# Mutating a nanobody against a Neisseria shayeganii DUF3019 protein

The target was a DUF3019 domain-containing protein from Neisseria shayeganii, possibly a single domain of it: MNRQAVLSTVLLCCTTPLAHALDERDQGEYVVLNTEERPTAMQMRFFLSGAQWMMDGRQAPQAWRPVCRAEGPCRLIDADENDILAWKAVLPWHWQPLAFSCIKNQSMAFCRVTHSQDPNRRAYWMFALLNQPAQAIPLNRLR

The starting binder was a 113-residue nanobody: QVQLQESGGGLVQAGGSLRLSCAASGNTSGDRSVGWYRQAPGKEREFVAAIIRVTLIYYADSVKGRFTISRDNAKNTVYLQMNSLKPEDTAVYYCASGVKGYWGQGTQVTVSS

Computed backbone of the complex, before any changes:
């Protein structure tokens, strides 16, 4: 069955914006915001060692402590598309067109959020994963 | 809890402009995500524009270039500037919080031809 409709359908469906993984620009220090979107004392620092994402944490102004490294229960790996779709499902409709790129473990995800209309602007969220549905927690970048 | 109130709607001729406001009440002093939506009679509510905190701004294709969303954090208010209005922009306009949504009461916009 060689049909023009099949070829036309393939051509009409071939465009998808490219999403890219977290990169060196996403390294930094972040503060957790409360439900009123005000800074708390809880801070996280994300950085790369080779290809492996690492996390330090603190309650400011205390010193940074290691939390997630290449070994151990907190190890951060790339989230896949199904993870991201599930987390977005609990967000309002206007969040659905946003592009998410995330790293995760069993308890949390760290996500960069962008939109194609201004792709150089980056926002950041954490998802708390221990409860269902996942809870979106906004982050502000400090440096 | 944040409460949202829309204002600024009215009757305007095609080609005209209106500025809608979404005022947040309650104790908010930080950035908030707000989505604007609209619903014409007999139609489903549709997305118009969003501001995610102050970092990300984006629009539905049907309004991009004509509508501008902005934020005044000192007043806890998000604005929707609507220019070059068309009769098909006639709807009740709602704002919603960026987290699982409280909706405002809505403000009517009527664009006469």
């Amino acid at each position: 069955m060689n049909r023009q409709a099949v070829l036309s359908t393939v051509l009409l469906c071939c465009t998808t914006p490219l999403a890219h993984a977290l990169d060196e620009r996403d390294q930094g220090e972040y503060v957790v915001l409360n439900t009123e979107e005000r800074p708390t004392a809880m801070q996280m620092r994300f950085f790369l060692s080779g290809a492996q994402w690492m996390m330090d944490g603190r309650q400011a102004p205390q010193a940074w402590r290691p939390v997630c490294r290449a070994e151990g229960p907190c190890r951060l790996i790339d989230a896949d598309e199904n993870d991201i779709l599930a987390w977005k499902a609990v967000l309002p409709w206007h969040w659905q067109p946003l592009a998410f790129s995330c790293i995760k473990n069993q308890s949390m995800a760290f996500c960069r959020v962008t939109h194609s209309q201004d792709p150089n602007r980056r926002a950041y969220w954490m998802f708390a994963l221990l409860n269902q549905p996942a809870q979106a927690i906004p982050l502000n970048r400090l440096r | 809890q944040v409460q949202l109130q829309e204002s600024g709607g009215g009757l305007v001729q095609a080609g005209g402009s209106l500025r809608l406001s979404c005022a947040a009440s309650g104790n908010t002093s930080g950035d908030r995500s707000v989505g604007w939506y609209r619903q014409a009679p007999g139609k489903e509510r549709e997305f118009v524009a969003a501001i995610i905190r102050v970092t990300l701004i984006y629009y539905a294709d049907s309004v991009k270039g004509r509508f501008t969303i902005s934020r005044d954090n000192a007043k806890n208010t998000v604005y929707l500037q609507m220019n070059s209005l068309k009769p098909e922009d006639t709807a009740v306009y709602y704002c919603a919080s960026g987290v699982k949504g409280y909706w405002g009461q809505g403000t009517q916009v009527t664009v006469s031809s």

Numbering runs sequentially along each chain and follows no antibody scheme. All structures and binding outcomes here were computed, with no affinity measurements behind them.

The site comprised the target's helical W93, H94 and W95, the following loop with P97 and L98, and neighbouring strands and loops. Binder framework residues Y37 and F47 gathered around target H94, together with A50 and Y58 of CDR2. The rest of CDR2 spread across the site, with I52 against target W95 and L98, R53 beside target W125 and P138, and L56 near target V113 and R121. CDR1 reached the target's charged E37 and R38, while the CDR3 backbone hydrogen-bonded to target W95. This design served as the first lead.

## 1. L56S

The CDR2 mutation L56S sharply reduced predicted binding. The leucine had rested against target V113, T114, R121 and A123, whereas the serine candidate could not be placed reliably. A short, polar side chain probably left too much of that patch's nonpolar surface uncovered.

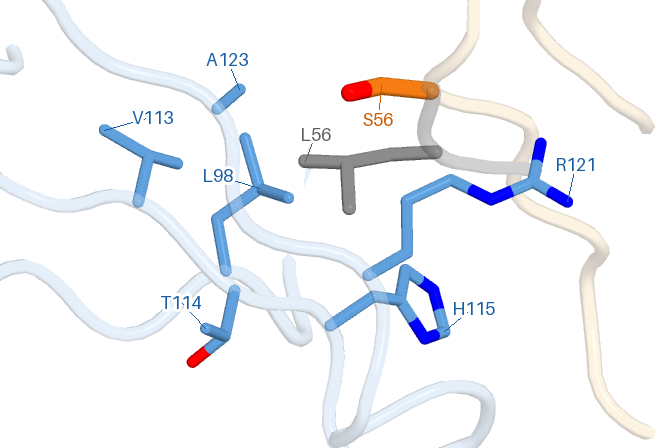
L56S, with the old side chain gray, the new one orange, and target residues including V113, T114, R121 and A123 blue. Each close-up shows one of several predicted models, with close polar atoms joined by dashes; the text goes by what most predictions agree on, which may be fewer bonds.

## 2. R32F, I52L, T55E and Y58F

Combining R32F in CDR1 with I52L, T55E and Y58F in CDR2 gave lower predicted affinity than the current lead. Binder F32 lost the backbone hydrogen bond to target E37. F58 still lay against target P97, L98 and H115, but had no hydroxyl to bond to the H94 backbone. L52 preserved the contacts with target W95 and L98, and E55 added a backbone hydrogen bond to target R121. Binder L56 also shifted off target V113 and A123, so several losses may have contributed.

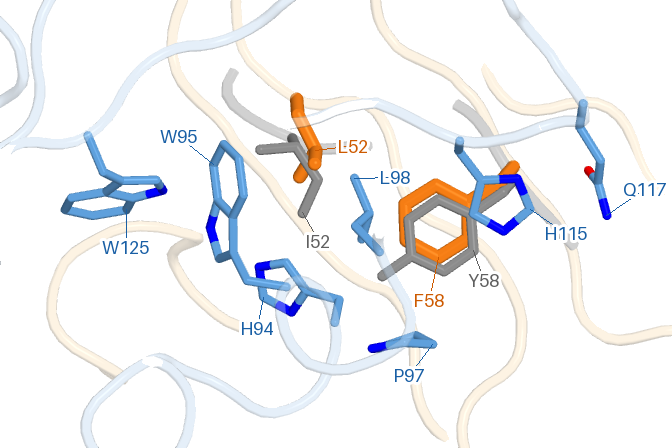
Y58F and I52L beside target H94, W95, P97, L98 and H115.

## 3. R32I, I52L, T55D and Y58N

With R32I, I52L, T55D and Y58N, predicted binding was reduced. No dependable complex emerged, leaving the new contacts unknown. Removing the arginine beside target E37 or the aromatic ring over target P97 and H115 could have mattered, but the mutations could not be judged separately.

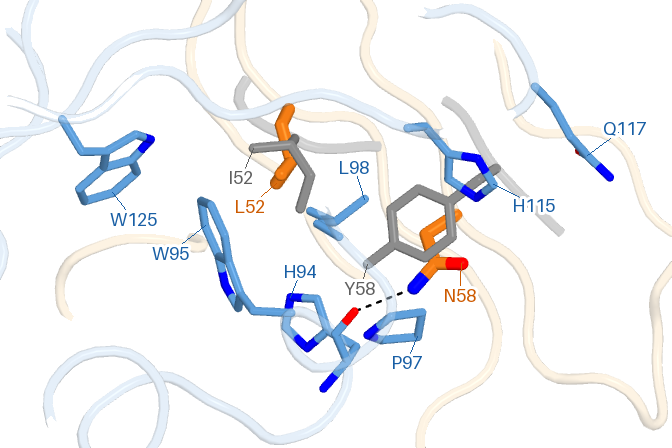
Y58N and I52L with target H94, W95, P97 and L98.

## 4. S29A, G35D, R53L and L56I

This candidate carried S29A and G35D in CDR1 and R53L and L56I in CDR2, and its predicted affinity was far lower. Its position on the target was uncertain. Leucine could not reproduce R53's hydrogen bonds to target N140 and the L139 backbone, and aspartate added bulk and charge where G35 had grazed target H94. Either was a plausible cause.

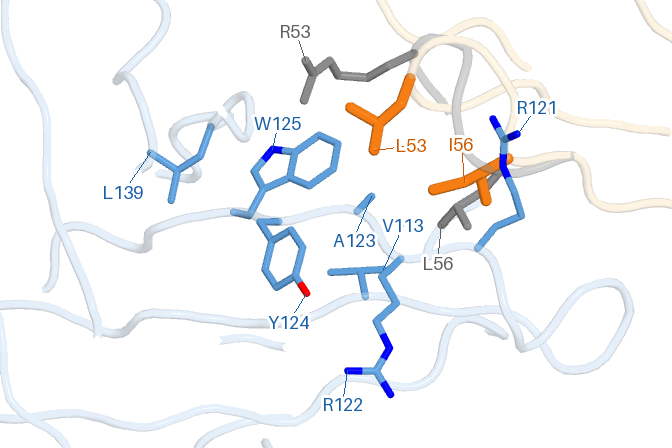
R53L and L56I laid onto the earlier design's pose, near target V113, R121, W125 and L139.

## 5. R32F, I52P, T55E and Y58N

R32F, I52P, T55E and Y58N together greatly reduced predicted binding. Binder I52 had made hydrophobic contact with target W95 and L98. Proline restricts the backbone and lacks an amide hydrogen, so it may have distorted CDR2, although the modelled complex was too uncertain to show this.

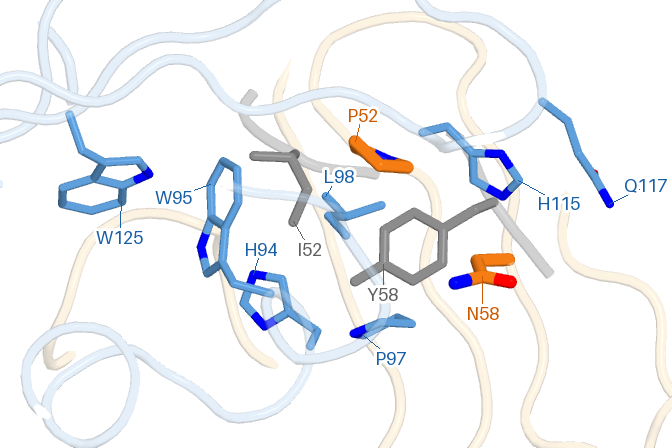
Y58N and I52P next to target H94, W95, L98 and H115.

## 6. L56G

Removing a side chain with L56G left predicted affinity far below the current lead's. Glycine had nothing to replace leucine's contacts with target V113, T114, R121 and A123, and no settled binding mode appeared. Alongside the serine result, this suggested that the position needed hydrophobic bulk.

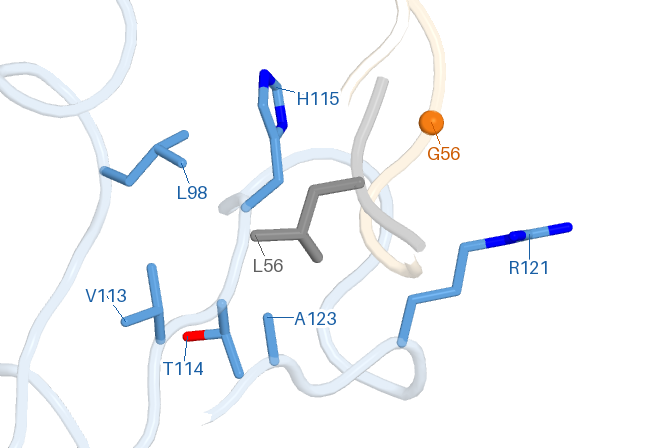
L56G among target V113, T114, R121 and A123.

## 7. D31R, R32F, I52P and Y58N

When D31R and R32F were joined to I52P and Y58N, predicted binding fell steeply. Binder D31 had sat at the edge of target E37, so a positive charge there was chemically reasonable, but no reliable structure supported a salt bridge. The other three mutations also occurred in candidate 5 and may have been a shared liability.

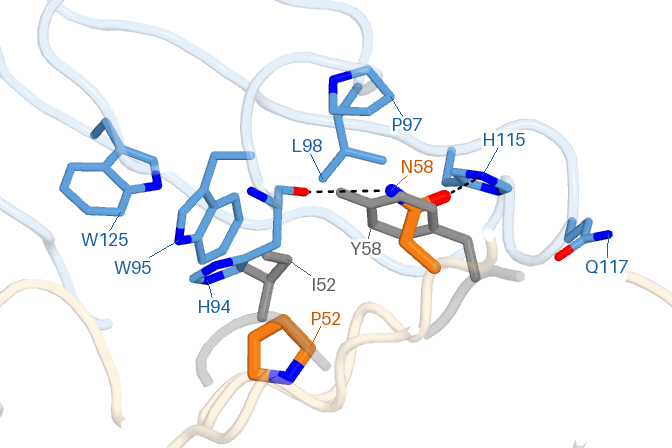
Y58N and I52P shown with target H94, W95, P97 and L98.

## 8. A50H

A50H, in CDR2, lowered predicted affinity. Alanine had touched target H94, and histidine reached W93 as well. However, binder Y37 lost a hydrogen bond to H94, and binder Y58 lost its bond to the H94 backbone. The larger ring seemed to gain surface at the expense of its neighbours' polar contacts.

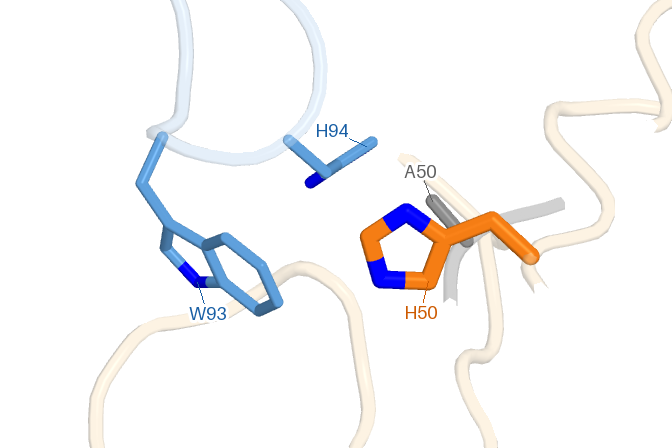
A50H beside target W93 and H94.

## 9. K100F

The CDR3 mutation K100F strongly reduced predicted binding. The lysine had made no persistent contact with the target, and the phenylalanine candidate had no well-defined placement. The contacts did not explain this result.

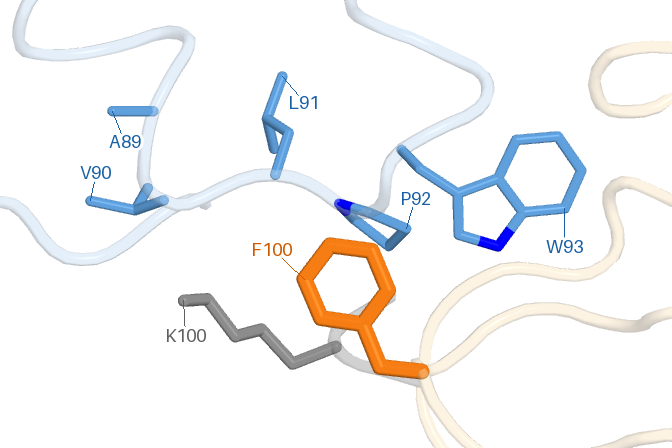
K100F with the target stretch from A89 to W93.

## 10. I52W, R53Y, V54T and Y58G

After the CDR2 mutations I52W, R53Y, V54T and Y58G, predicted affinity was much lower. The set put a bulky ring where I52 had met target W95 and L98, removed the arginine that bonded to target L139 and N140, and deleted the tyrosine side chain beside target H94. With the resulting geometry uncertain, none could be singled out.

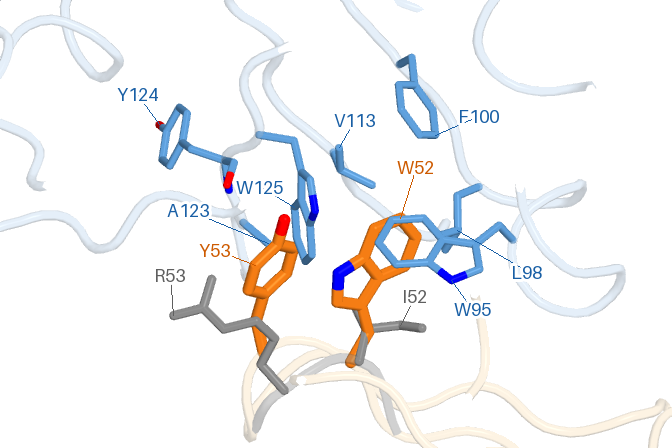
R53Y and I52W superimposed on the earlier design's pose, near target W95, L98, Y124 and W125.

## 11. G35Y

G35Y alone brought a large drop in predicted binding. The glycine had only brushed target H94, and the mutant gave no trustworthy complex. Since binder Y37, F47 and A50 already surrounded that histidine, there was probably no room for another ring.

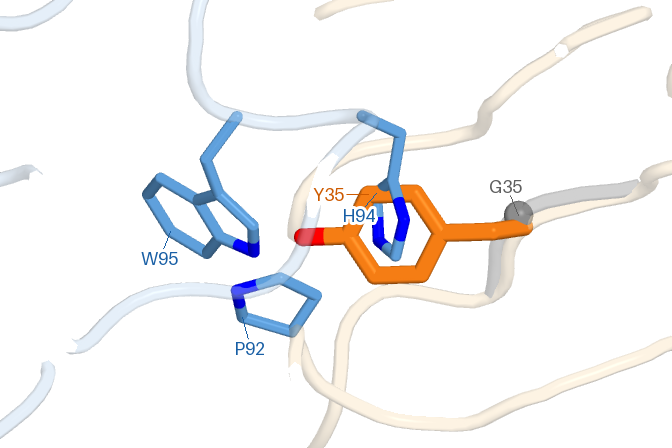
G35Y laid onto the earlier design's pose, with target P92, H94 and W95.

## 12. T55W, L56V, Y58L and Y59L

The candidate with T55W, L56V, Y58L and Y59L had far lower predicted affinity than the current lead, still the starting design. Its contacts could not be assigned. Valine shortened the side chain facing target V113 and R121, and leucine at 58 could not supply tyrosine's hydrogen bond to the target H94 backbone. Both may have contributed.

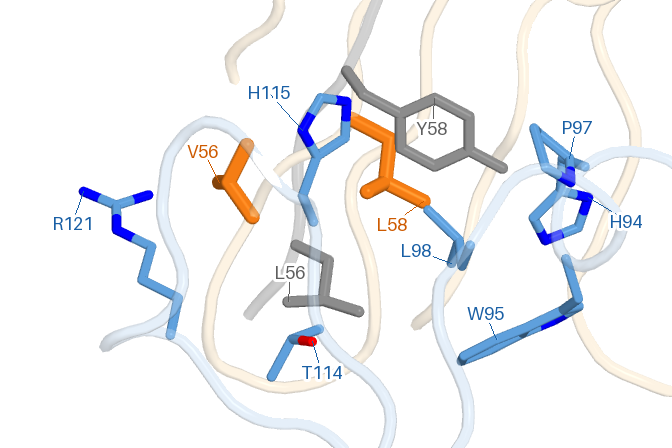
Y58L and L56V near target H94, P97, L98, T114 and R121.

## 13. I52L, T55D, Y58N and Y102N

I52L, T55D and Y58N, together with Y102N in CDR3, improved predicted binding. Binder L52 lay against target H94 and W95, where isoleucine had met W95 and L98. N58 kept the hydrogen bond to the target H94 backbone while covering less surface. D55 only skimmed target R121, and position 102 still made no lasting contact. Binder S33 and R53 newly engaged target E37, although Y59 and K64 released target Q117.

Candidate 3 had shared the three CDR2 mutations, so keeping R32, adding Y102N or both apparently made the difference between them. All four mutations were carried forward as the current lead.

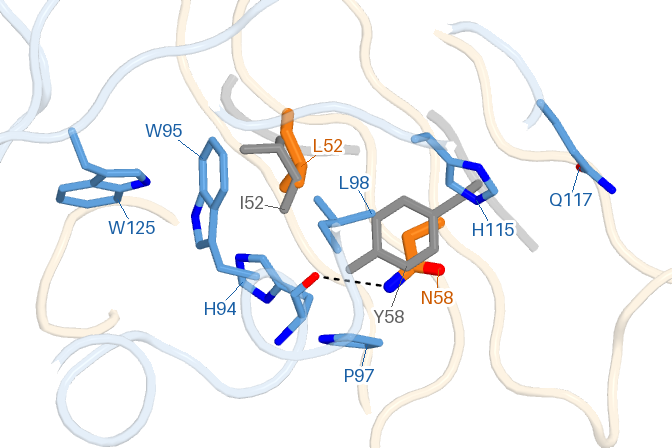
Y58N and I52L alongside target H94, W95, L98 and Q117.

## 14. L56A

Made on the new lead, L56A greatly reduced predicted binding. Leucine's only clear partner in this background had been target R121, yet the alanine candidate could not be positioned with confidence. Serine, glycine and alanine had now fared alike, pointing to lost size more than added polarity.

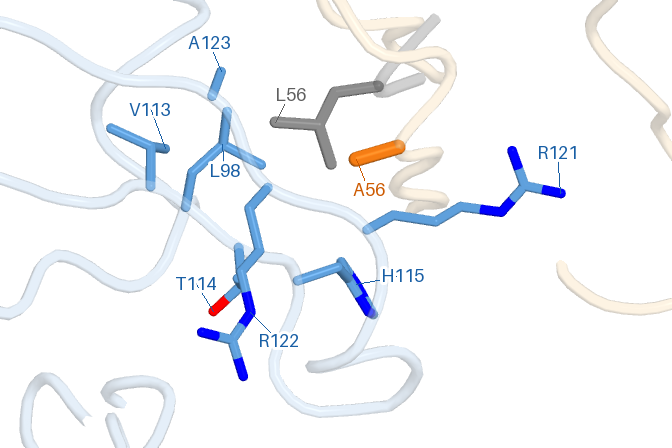
L56A with target L98, V113, R121 and A123.

## 15. I57T

With I57T in CDR2, predicted affinity was far lower. The isoleucine had made only glancing contact with target H115, and the mutant's placement was unresolved. Direct contacts offered little explanation, though I57 may have helped shape the loop between binder positions 56 and 58.

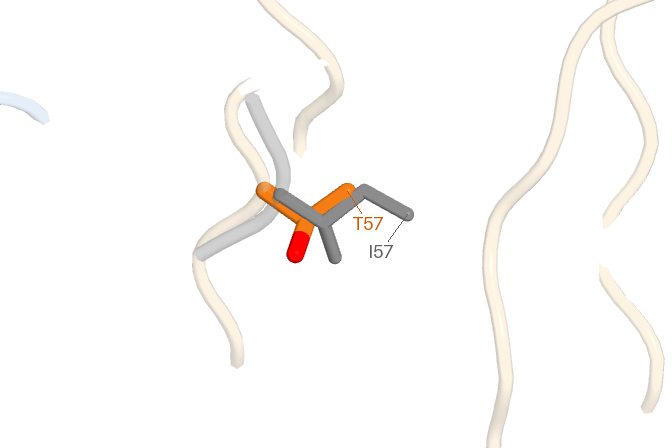
I57T, with no target residue near enough to be drawn.

## 16. N58F

N58F reduced predicted binding relative to the current lead. The ring spread over target P97, L98, H115 and Q117, and binder Y59 regained its backbone hydrogen bond to Q117. However, asparagine's bond to the target H94 backbone disappeared, as did the contact between binder R53 and target E37. The extra surface apparently did not compensate.

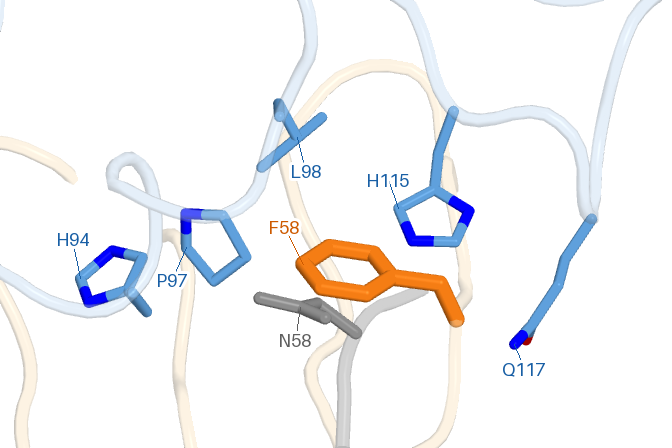
N58F against target H94, P97, L98, H115 and Q117.

## 17. N58Y

N58Y restored the original tyrosine and gave higher predicted affinity. Its ring covered the same target residues as phenylalanine while preserving the hydrogen bond to the H94 backbone. Binder Y37 also bonded to that backbone, and binder S33 and R45 gained contacts with target W95 and W93, respectively, although binder A50 lost touch with H94.

Tyrosine and phenylalanine differ only by a hydroxyl, which suggested that the ring paid off when accompanied by this hydrogen bond. The candidate became the current lead, retaining I52L, T55D and Y102N.

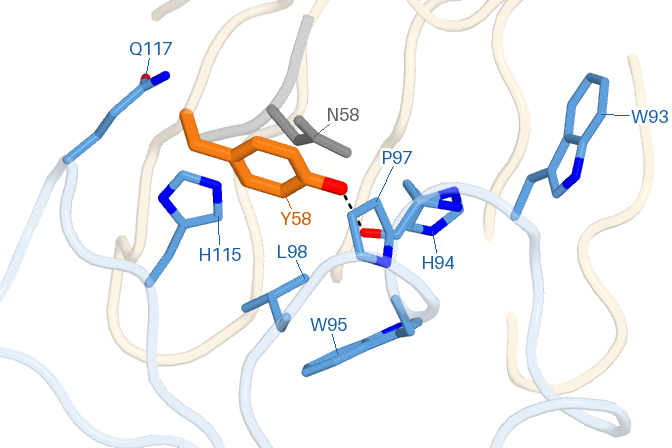
N58Y with target W93, H94, P97, L98, H115 and Q117.

## 18. R53V

R53V sharply lowered predicted affinity. In the current lead, the arginine had formed a salt bridge with target E37, lain along W95, W125 and P138, and hydrogen-bonded to the backbones of Y124 and L139. Valine lacks the reach, charge and side-chain donors for that role, which probably explained why no convincing complex formed in the model.

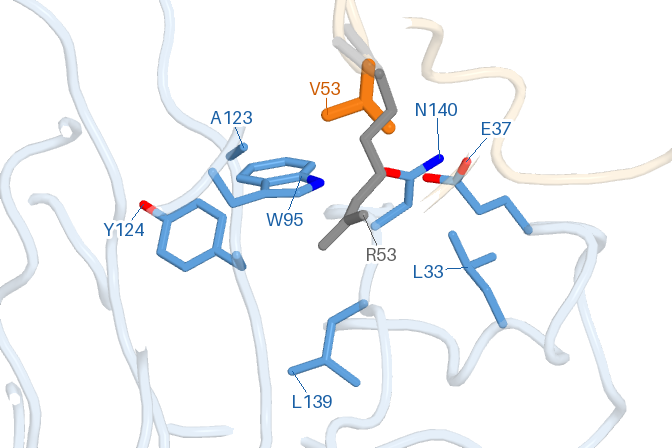
R53V overlaid on the earlier design's pose, near target E37, W95, Y124 and L139.

## The final design and what the target favored

Candidate 17 was the best design overall: QVQLQESGGGLVQAGGSLRLSCAASGNTSGDRSVGWYRQAPGKEREFVAAILRVDLIYYADSVKGRFTISRDNAKNTVYLQMNSLKPEDTAVYYCASGVKGNWGQGTQVTVSS

It differed from the start by I52L, T55D and Y102N, and its predicted binding was greatly improved, with a confidently modelled interface. None of the three mutations was tested alone, so the credit belonged to the set.

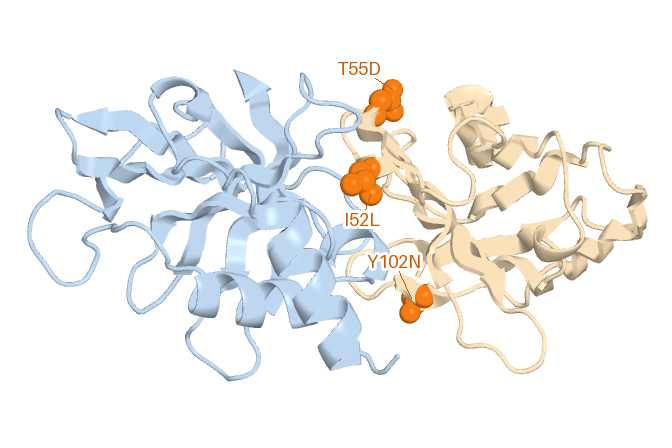
The final complex, with the target pale blue, the binder pale orange and the side chains of I52L, T55D and Y102N as orange spheres.

The predictions favored an interface carried by CDR2, with framework aromatics Y37 and F47 around target H94. Binder position 53 did best with arginine, long enough to lie along target W95 and W125 and able to pair with E37 and bond to the target backbone. Position 56 favored a leucine-sized hydrophobic side chain beside target L98 and R121. At 58, tyrosine beat asparagine, which beat phenylalanine, suggesting that the hydrogen bond to the target H94 backbone came first and aromatic contact second. The best design also had an aliphatic leucine at 52 against target W95, and aspartate at 55 bonding through its backbone to target R121.

The predictions argued against shrinking binder L56, replacing R53 with a short hydrophobic residue, dropping the Y58 hydroxyl, or putting rings at 35 and 50 beside target H94. They also favored keeping binder I57 and K100, where the mutations tried greatly reduced predicted binding despite little direct contact with the target.